The target is an HTH hxlR-type domain-containing protein from the Terrabacteria group, and the chain shown may be only one domain of it. HxlR-type proteins are typically DNA-binding regulators of transcription. The binder is a nanobody of 122 residues.

Target sequence: MSDPICPGSIERLLEILEGKWTLLLLRHLFNGVKRFGELRRALHPISPKTLTDRLRLLEEREIVTRTVYSEVPLHVEYQLTERGRRLEPIFIAMGVWVQSDASDPKNEPVSKSLSS

Starting binder sequence: QVQLQESGGGLVQAGGSLRLSCAASGRTIGSYSSGWFRQAPGKEREFVAAVNSSNGSTYNADSVKGRFTISRDNAKNTVSLQMNSLKPEDTAVYYCAASEDIFSLVTGLAYWGQGTQVTVSS

Folding the sequences together gives this model.
């Protein structure tokens, strides 16, 4: 991870989006401001350490911002930055692909169905 | 639980315009990402347009980009689809859809209306 990455290369994006948990975390942040507990429940069974590490990475990459409110009990919120929101169209395109693929009779699962 | 009812479908000549409306009840439409799908005879249901409830961003399928505009009116509890420059290929049943998140909506994991027929004649 120490080698420089060329501007505009796909590897730059992959460093931000590394891992299943990062993609799932971003998916939930596209729906607004979240607290740590909300993200943990949404991503169950993610460990608190893994979630913390992923949020820290996204914050370091300026994809997510962390806001601390001085309250009792302490109130911390996470939300996408403007840079992070620019990933949303990419996720939408992946969703459209998934919808199209699942609707094709050739690709339907034989053994199980999913409720809508 | 949200219930959705489409209106505004009908017969229109190619090049014409229609405005579809979807009225929500049971819940406020603004708490959902909402959008439109369509299904032509003998074809699979396809995504048309969506609006993300959390930030107001809108998305259109490539086939309708520049011609269709989705909008939401929280005061009237509706989501609408303005369809301009209609083509015979736009003929389909149009379904309103709503989901708690934009990704679920786009993948079709949604609450659905009953649909409204749009027919574009040449």
């Amino acid at each position: 991870m120490s080698d420089p990455i060329c501007p505009g290369s796909i590897e730059r994006l992959l460093e931000i989006l590394e891992g299943k948990w990062t993609l799932l975390l971003l998916r939930h942040l596209f729906n607004g401001v979240k607290r740590f507990g909300e993200l943990r429940r949404a991503l169950h069974p993610i460990s608190p350490k893994t979630l913390t590490d992923r949020l820290r990475l996204l914050e370091e990459r300026e994809i997510v911002t962390r806001t601390v409110y001085s309250e009792v009990p302490l109130h911390v919120e996470y939300q996408l930055t403007e840079r992070g929101r620019r990933l949303e169209p990419i996720f939408i395109a992946m969703g459209v692909w998934v919808q199209s693929d699942a609707s094709d009779p050739k690709n339907e699962p034989v053994s199980k169905s999913l409720s809508s | 639980q949200v219930q959705l009812q489409e209106s505004g479908g009908g017969l229109v000549q190619a090049g014409g315009s229609l405005r579809l409306s979807c009225a929500a009840s049971g819940r406020t439409i603004g708490s959902y990402s909402s959008g439109w799908f369509r299904q032509a005879p003998g074809k699979e249901r396809e995504f048309v347009a969506a609006v993300n409830s959390s930030n107001g961003s809108t998305y259109n399928a490539d086939s309708v980009k520049g011609r269709f505009t989705i909008s939401r009116d929280n005061a009237k509890n509706t989501v609408s689809l303005q369809m301009n420059s209609l083509k015979p290929e736009d003929t389909a049943v149009y379904y309103c859809a709503a989901s708690e998140d934009i990704f679920s909506l786009v993948t079709g994991l949604a609450y659905w209306g009953q649909g409204t027929q749009v027919t574009v004649s040449s």

Residues are numbered sequentially along each chain, not by an antibody scheme. The site lies mostly on target helices. It combines a nonpolar strip around Ile92, Gly95 and Val96 with polar and charged neighbours: Arg27, Asn31 and Glu88. In the starting model, the binder's CDR3 lies along the strip and reaches Arg27, while CDR2 faces Glu88 and the backbone of Phe30. All structures here are models, and every gain, loss or absence of change is likewise a calculated estimate, not a measurement.

## Mutant 1: Ser33Asn

Problem: Ser33, in the binder's CDR1, only grazes the target's Asn31. What happens when a larger, amide-bearing side chain takes its place?

Solution: The replacement is predicted to improve binding, and it joins the parent sequence. Asn33 now hydrogen-bonds to Asn31, although the binder's Asp101 gives up its packing there. A likely reason is that the longer polar side chain reaches a polar partner that serine could not.

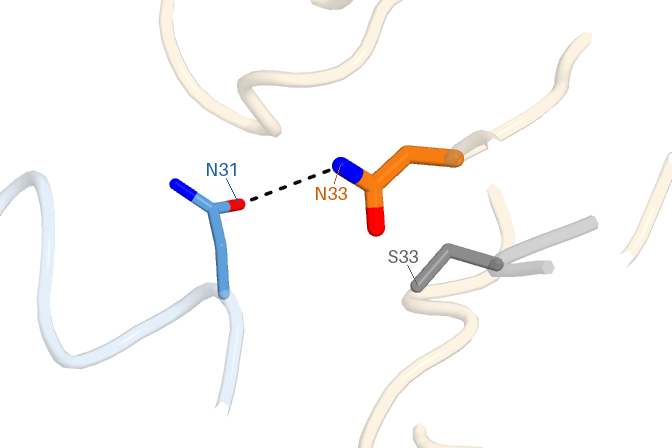
Ser33Asn beside the target's Asn31, with the old side chain in gray, the new one in orange and the target residue in blue. Dashes in these pictures mark polar contacts in a single prediction; the description keeps to bonds found in a majority of the models.

## Mutant 2: Asp101Asn/Phe103Asn

Problem: Both residues sit in CDR3. Asp101 forms a salt bridge with the target's Arg27 and a hydrogen bond with Asn31, while Phe103 packs against Arg27, Met94 and Gly95. Can asparagine serve at both positions?

Solution: The pair is predicted to impair binding severely, so the parent sequence stands. The model finds no reliable placement for either new residue, which leaves no contacts to interpret. Losing a negative charge and an aromatic ring together plausibly hurts, but this mutant cannot divide the blame.

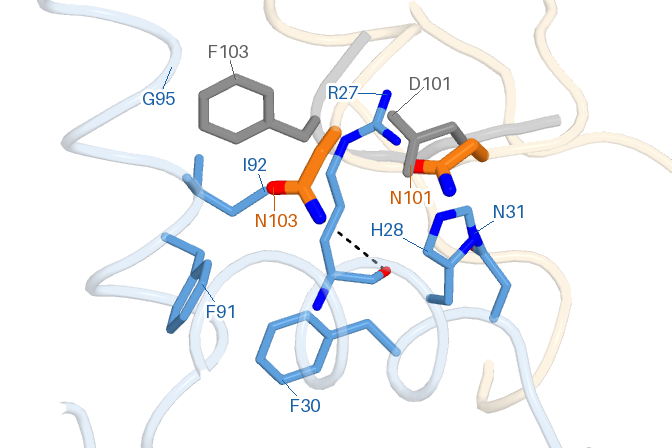
Asp101Asn and Phe103Asn, drawn with target residues including Arg27, Asn31, Ile92 and Gly95.

## Mutant 3: Ile102Leu/Phe103Trp

Problem: Ile102, in CDR3, hydrogen-bonds through its backbone to the target's Asn31 and packs on Ile92. Its neighbour Phe103 covers Arg27, Met94 and Gly95. What if one nonpolar side chain changes shape and the other gains a larger ring system?

Solution: The modelled interface improves, and both replacements are carried forward. Leu102 keeps its earlier contacts and adds packing on Glu88; Trp103 extends to Phe91 and Val98. The framework residue Phe37 loses its contact with Gln99. Tryptophan's larger aromatic surface probably suits this nonpolar strip, though the two changes are not separated.

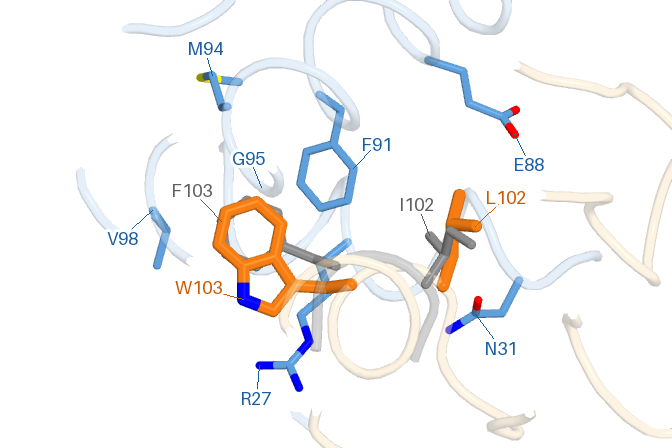
Ile102Leu and Phe103Trp, with target residues including Arg27, Asn31, Phe91 and Val98.

## Mutant 4: Asp101Asn/Ser104Asn

Problem: Asp101 still holds Arg27 by a salt bridge and Asn31 by a hydrogen bond. Ser104, also in CDR3, hydrogen-bonds to Arg27. Does a pair of neutral amides preserve this corner?

Solution: Binding is predicted to diminish sharply, and neither replacement is kept. Asn101 makes only faint contact with Arg27 and Asn31, and Asn104 has no lasting contact. Hydrogen bonds from Arg45, Asn55 and Leu102 also disappear. Asparagine resembles aspartate in size but lacks its charge, a plausible cause that this double change does not prove.

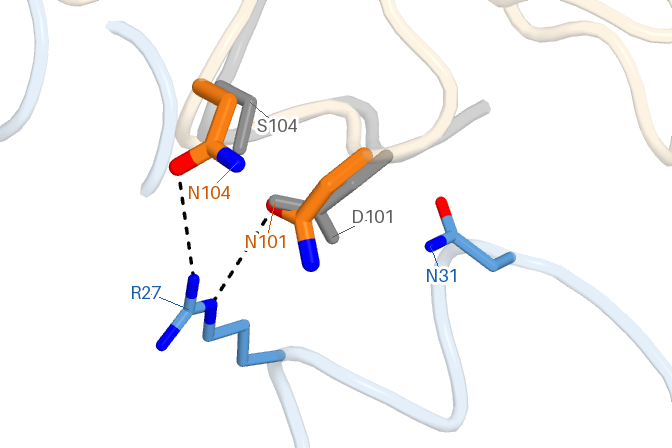
Asp101Asn and Ser104Asn near the target's Arg27 and Asn31.

## Mutant 5: Asn52Gln

Problem: In CDR2, the side chain of Asn52 hydrogen-bonds to the backbone of the target's Phe30 and to Glu88, against which it also packs. Is a longer version of the same amide equivalent?

Solution: It is not, according to the model: predicted binding is greatly reduced, and Asn52 remains. Gln52 retains both hydrogen bonds but loses the packing on Glu88, while Asn55 loses its own bond to that residue. The extra length may fit poorly, yet these contacts only partly explain so large a drop.

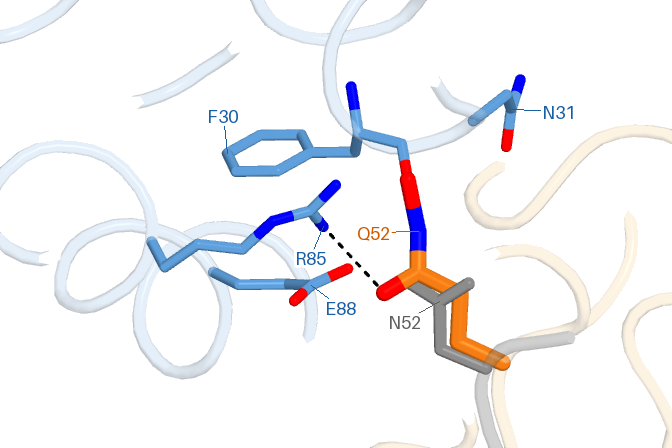
Asn52Gln with the target's Phe30, Asn31, Arg85 and Glu88.

## Mutant 6: Leu102Asp

Problem: Leu102 packs against the target's Glu88 and Ile92 while its backbone bonds to Asn31. Would an acidic side chain be accepted here?

Solution: This replacement is predicted to impair binding by a large margin, so Leu102 stays. No trustworthy pose emerges, and its contacts cannot be read. Placing a negative charge near Glu88 and nonpolar Ile92 is a likely source of trouble.

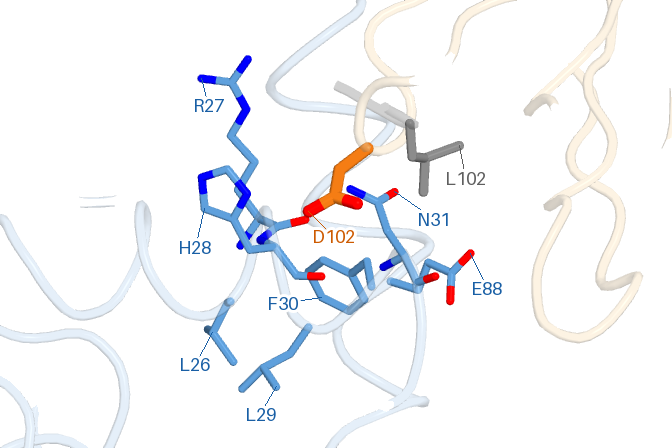
Leu102Asp laid onto the pose of the earlier design, with target residues including Asn31 and Glu88.

## Mutant 7: Ser53Arg/Asn55Thr

Problem: Both positions are in CDR2. Ser53 has no lasting contact with the target, whereas Asn55 hydrogen-bonds to Glu88. What follows from a long, positive side chain at the first and a small, branched one at the second?

Solution: The pair is predicted to boost binding, and both replacements enter the parent sequence. Arg53 hydrogen-bonds to the backbone of Asn31, despite sitting near the like-charged Lys34. Thr55 trades the Glu88 bond for packing on Arg85, and Ser54 loses its bond to the backbone of Phe30. Arginine's reach may matter most, but the pair leaves that open.

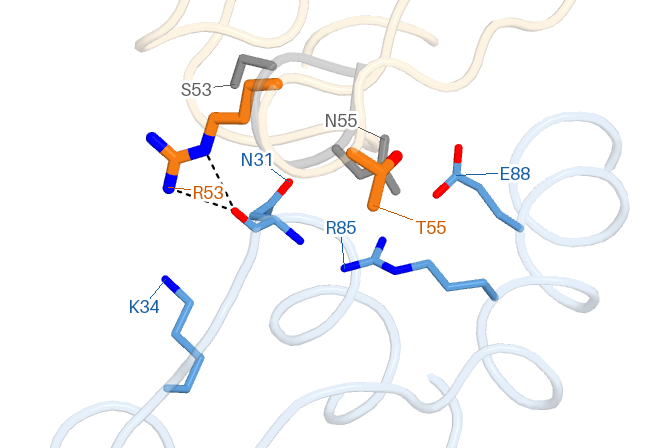
Ser53Arg and Asn55Thr near the target's Asn31, Lys34, Arg85 and Glu88.

## Mutant 8: Gly108Arg

Problem: Gly108, toward the end of CDR3, makes no steady contact with the target. Can a large, charged side chain put this position to use?

Solution: Predicted binding is essentially unchanged, and glycine is retained. Arg108 does pack on Gln99 and hydrogen-bond to Ser103. Why these additions bring no predicted benefit is not evident from the contacts.

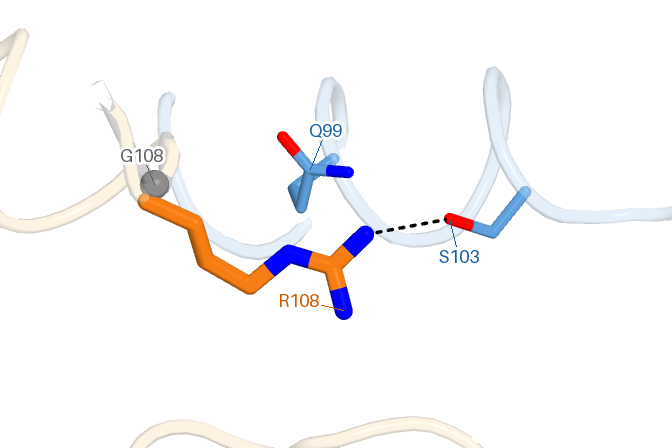
Gly108Arg beside the target's Gln99 and Ser103.

## Mutant 9: Ser104Tyr/Val106Thr

Problem: Ser104 now only brushes Arg27, while Val106, also in CDR3, packs on the target's Ile92, Gly95 and Val96. Do a larger residue at 104 and a more polar one at 106 help?

Solution: The modelled interface deteriorates markedly, so neither is adopted. Tyr104 gains a hydrogen bond to Arg27, but Thr106 loses Val96 and Asp101 loses its bond to Asn31. Threonine's polarity may suit the nonpolar strip less well than valine, though Tyr104 could share responsibility.

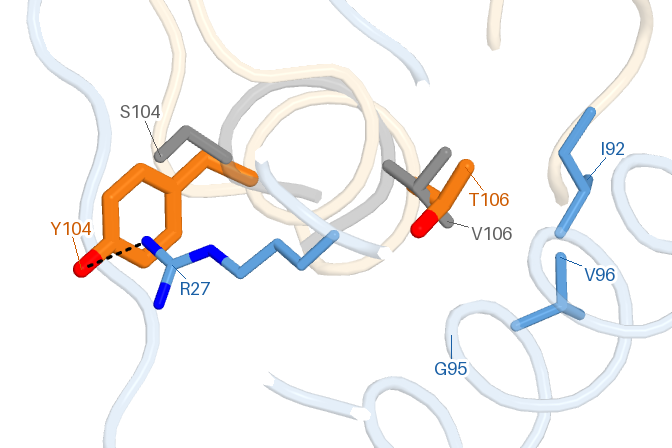
Ser104Tyr and Val106Thr with the target's Arg27, Ile92, Gly95 and Val96.

## Mutant 10: Ser54Tyr

Problem: Ser54, in CDR2, lightly touches the target's Phe30, Asn31, Gly32 and Arg85. Would an aromatic ring make more of this setting?

Solution: The replacement is predicted to diminish binding, and the parent sequence keeps Ser54. Tyr54 packs on Gly32, Val33 and Arg85, so contact grows while the prediction worsens. Its bulk may be awkward here, but the contacts themselves do not reveal the cost.

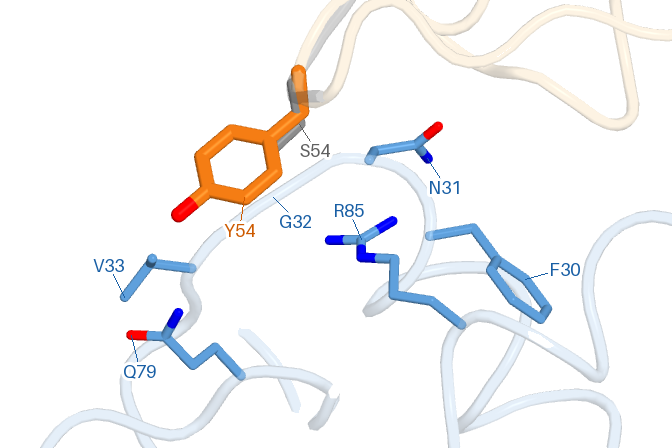
Ser54Tyr with target residues including Gly32, Val33 and Arg85.

## Mutant 11: Thr55Val/Gly108Ser

Problem: Thr55 packs on the target's Arg85, and Gly108 still lacks a steady contact. Does losing a hydroxyl at one position and adding one at the other matter?

Solution: Predicted binding holds level, and neither replacement is carried forward. Val55 still packs on Arg85, Ser108 grazes Gln99, and Arg53 gains packing on Asn31. Valine and threonine are similar in size, which may explain why the exchange at 55 is tolerated.

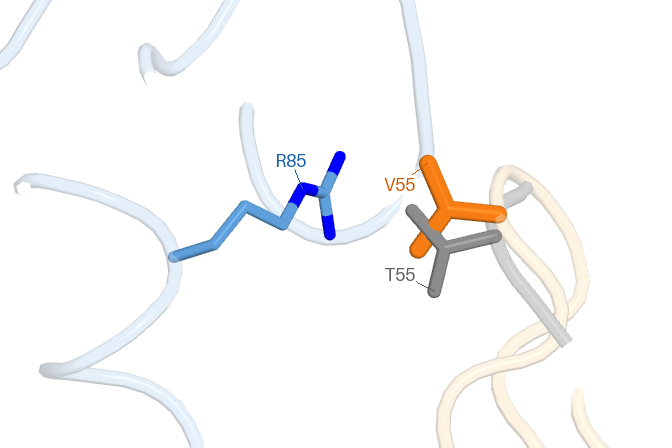
Thr55Val beside the target's Arg85.

## Mutant 12: Tyr59Ser

Problem: Tyr59, in CDR2, lays its ring against the target's Pro89 and Ile92. How much does the interface depend on that ring?

Solution: Very little, in this model: predicted binding stays about the same, and the parent sequence is left as it was. Ser59 makes only faint contact with Glu88 and Ile92. The visible packing of an aromatic side chain apparently need not signal a large contribution.

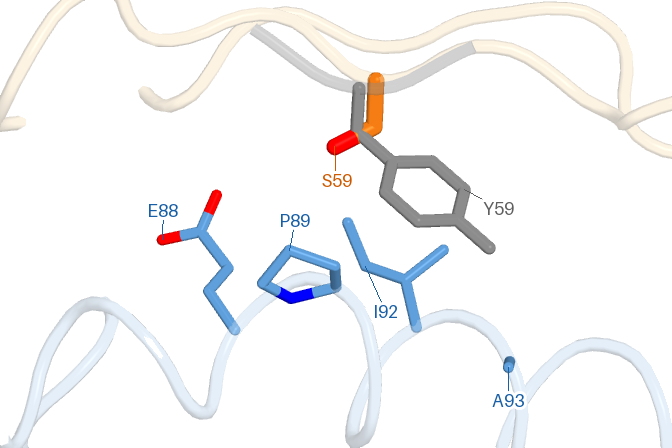
Tyr59Ser near the target's Glu88, Pro89, Ile92 and Ala93.

## Mutant 13: Tyr59Met/Thr107Asn

Problem: Tyr59 packs on Pro89 and Ile92, while Thr107, in CDR3, packs on the target's Gly95. Can a flexible nonpolar residue and a polar amide replace them?

Solution: This pair is predicted to impair binding strongly, and both original residues stay. Met59 keeps Ile92 but loses Pro89; Asn107 merely skims Gly95, Val98 and Gln99. Since Tyr59Ser is neutral, losing the tyrosine ring alone is an unlikely explanation. Suspicion shifts toward Asn107, without excluding Met59 or the combination.

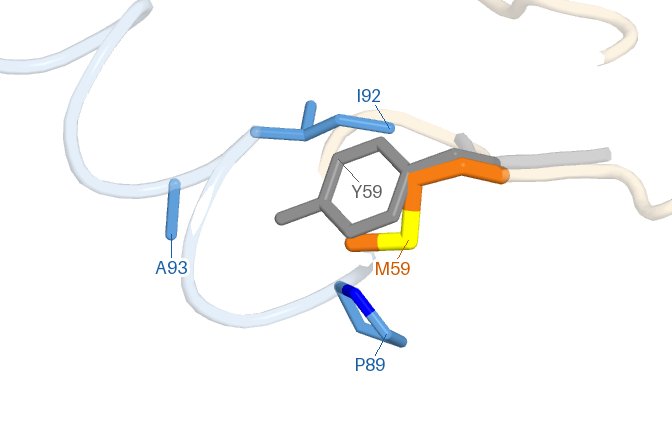
Tyr59Met with the target's Pro89, Ile92 and Ala93.

## Mutant 14: Tyr59Glu/Thr107His

Problem: The same two positions now receive an acid and an aromatic imidazole, in place of the packing on Pro89, Ile92 and Gly95. Does this chemistry fare differently?

Solution: Predicted binding is again heavily reduced, and the parent sequence persists. Neither new residue has a dependable modelled position. Glu59 would bring negative charge toward Glu88, a plausible problem, but the effect of His107 remains entangled with it.

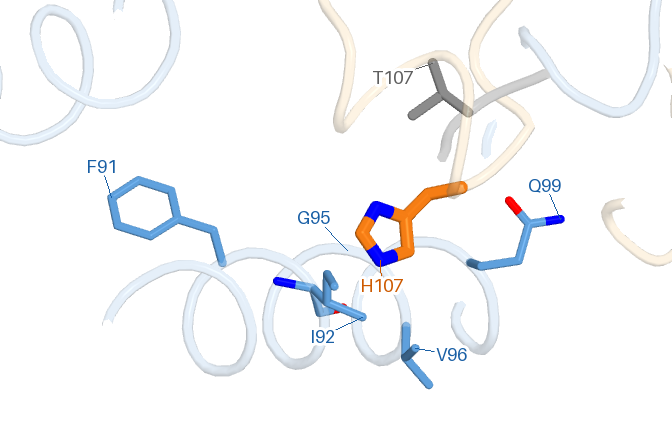
Thr107His with target residues including Phe91, Gly95, Val96 and Gln99.

## Mutant 15: Leu102Ile/Trp103Phe

Problem: These replacements restore the starting residues at both positions. Leu102 touches Asn31, Glu88 and Ile92; Trp103 covers Arg27, Phe91, Met94, Gly95 and Val98. Are the original side chains still adequate alongside the newer CDR2?

Solution: The modelled interface deteriorates greatly, so Leu102 and Trp103 remain. Ile102 loses Glu88, Phe103 loses Phe91, and the framework's Phe47 loses Ile92. Tyr59 gains a hydrogen bond and packing with Glu88, evidently without compensating. The smaller aromatic surface at 103 is a likely factor, consistent with mutant 3, but again the pair is tested together.

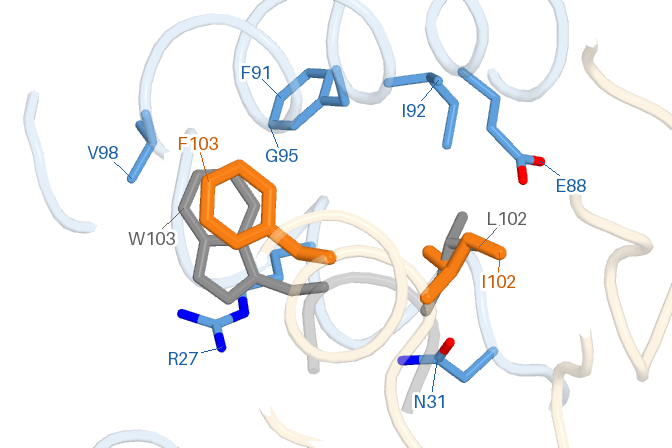
Leu102Ile and Trp103Phe with target residues including Arg27, Glu88, Phe91 and Ile92.

## Mutant 16: Asp101His

Problem: Asp101 packs on the target's Arg27, forms a salt bridge with it and hydrogen-bonds to Asn31. If only this residue changes, can histidine take over?

Solution: Binding is predicted to fall steeply, and Asp101 is retained. His101 keeps the Asn31 bond but loses both interactions with Arg27; Ser54 gains a bond to the backbone of Asn31. With no other replacement present, the result points to the value of a negative charge facing arginine.

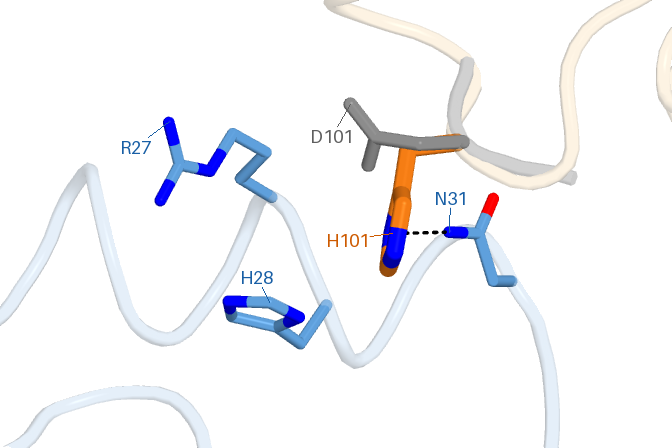
Asp101His near the target's Arg27, His28 and Asn31.

## Mutant 17: Arg53Tyr/Asp101Ser

Problem: Arg53 hydrogen-bonds to the backbone of Asn31, and Asp101 holds both Arg27 and Asn31. What if an aromatic residue replaces the first and a small neutral one the second?

Solution: The pair is predicted to impair binding badly, leaving the parent sequence intact. The whole pose shifts, Tyr53 and Ser101 only skim Asn31, and Tyr59 gains contacts with Glu88. Loss of the aspartate's charge is a reasonable suspect given mutant 16, but the part played by Tyr53 is unresolved.

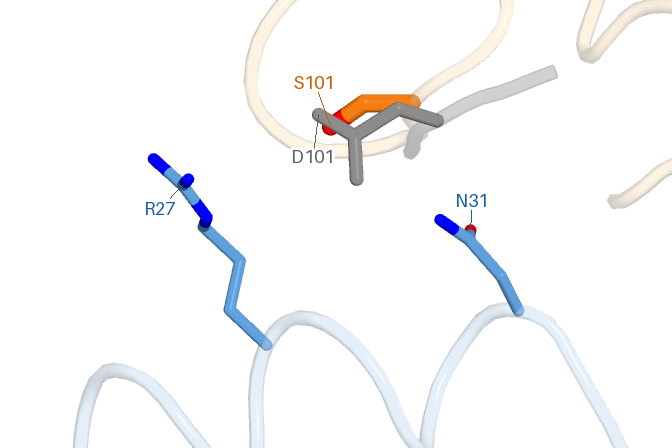
Asp101Ser beside the target's Arg27 and Asn31.

## Mutant 18: Asn52Ser

Problem: Asn52 bonds to the backbone of Phe30 and to Glu88. Having seen a longer side chain here, what does a shorter one do?

Solution: The replacement is predicted to diminish binding, though less drastically than glutamine, and Asn52 is kept. Ser52 only lightly touches Phe30, Arg85 and Glu88, while Ser54 recovers a bond to the backbone of Phe30. Serine is probably too short to maintain both of asparagine's hydrogen bonds.

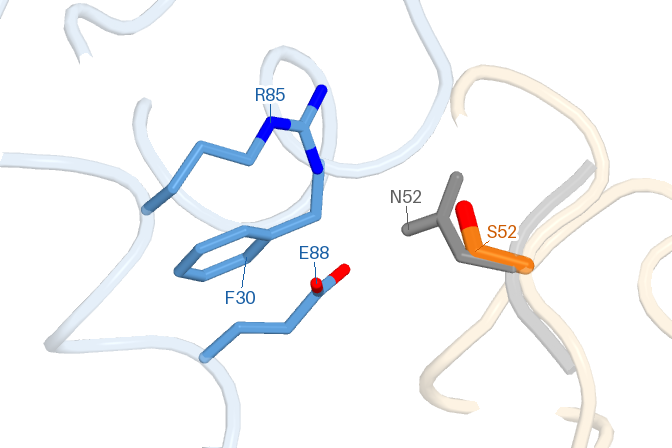
Asn52Ser with the target's Phe30, Arg85 and Glu88.

## The resulting design

The best design is the parent sequence established by mutant 7. It carries Ser33Asn, Ser53Arg, Asn55Thr, Ile102Leu and Phe103Trp, and its predicted binding is much improved over the start.

Final binder sequence: QVQLQESGGGLVQAGGSLRLSCAASGRTIGSYNSGWFRQAPGKEREFVAAVNRSTGSTYNADSVKGRFTISRDNAKNTVSLQMNSLKPEDTAVYYCAASEDLWSLVTGLAYWGQGTQVTVSS

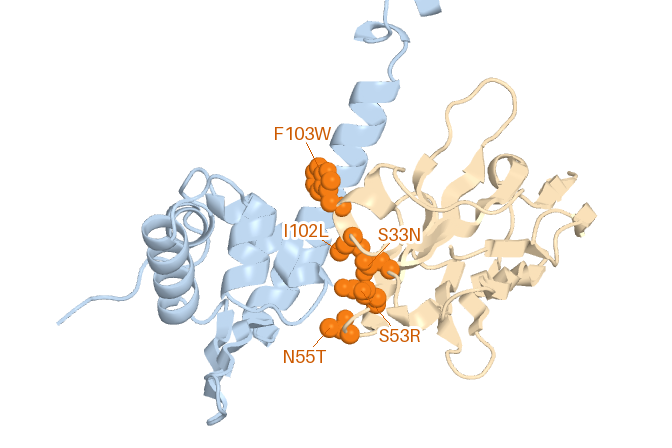
The whole final complex, with the target in pale blue, the binder in pale orange and the side chains that differ from the start as orange spheres.

## What this target wants from a binder

The predictions favor an acidic residue at 101, facing the target's Arg27. Every replacement tried there coincides with a large predicted loss, and histidine shows it alone. Next to it, they favor leucine at 102 and a broad aromatic, tryptophan, at 103 to cover the nonpolar strip; this preference rests on paired changes, but aspartate at 102 fails by itself.

In CDR2, asparagine at 52 appears well matched to Phe30's backbone and Glu88, since both a longer and a shorter side chain are predicted to be worse. Arginine at 53 with threonine at 55 is favored as a pair, while tyrosine at 54 is best avoided. In CDR1, asparagine at 33 offers a polar partner for Asn31.

Valine at 106 and threonine at 107 are prudent to keep, although their replacements were tested only in company. Positions 59 and 108 look more permissive: serine at 59 and arginine at 108 are each predicted to be neutral. Overall, the models favor matching charge at Arg27, nonpolar cover along the helix and well-sized polar groups around Asn31 and Glu88. They also caution that added contacts do not guarantee a better prediction.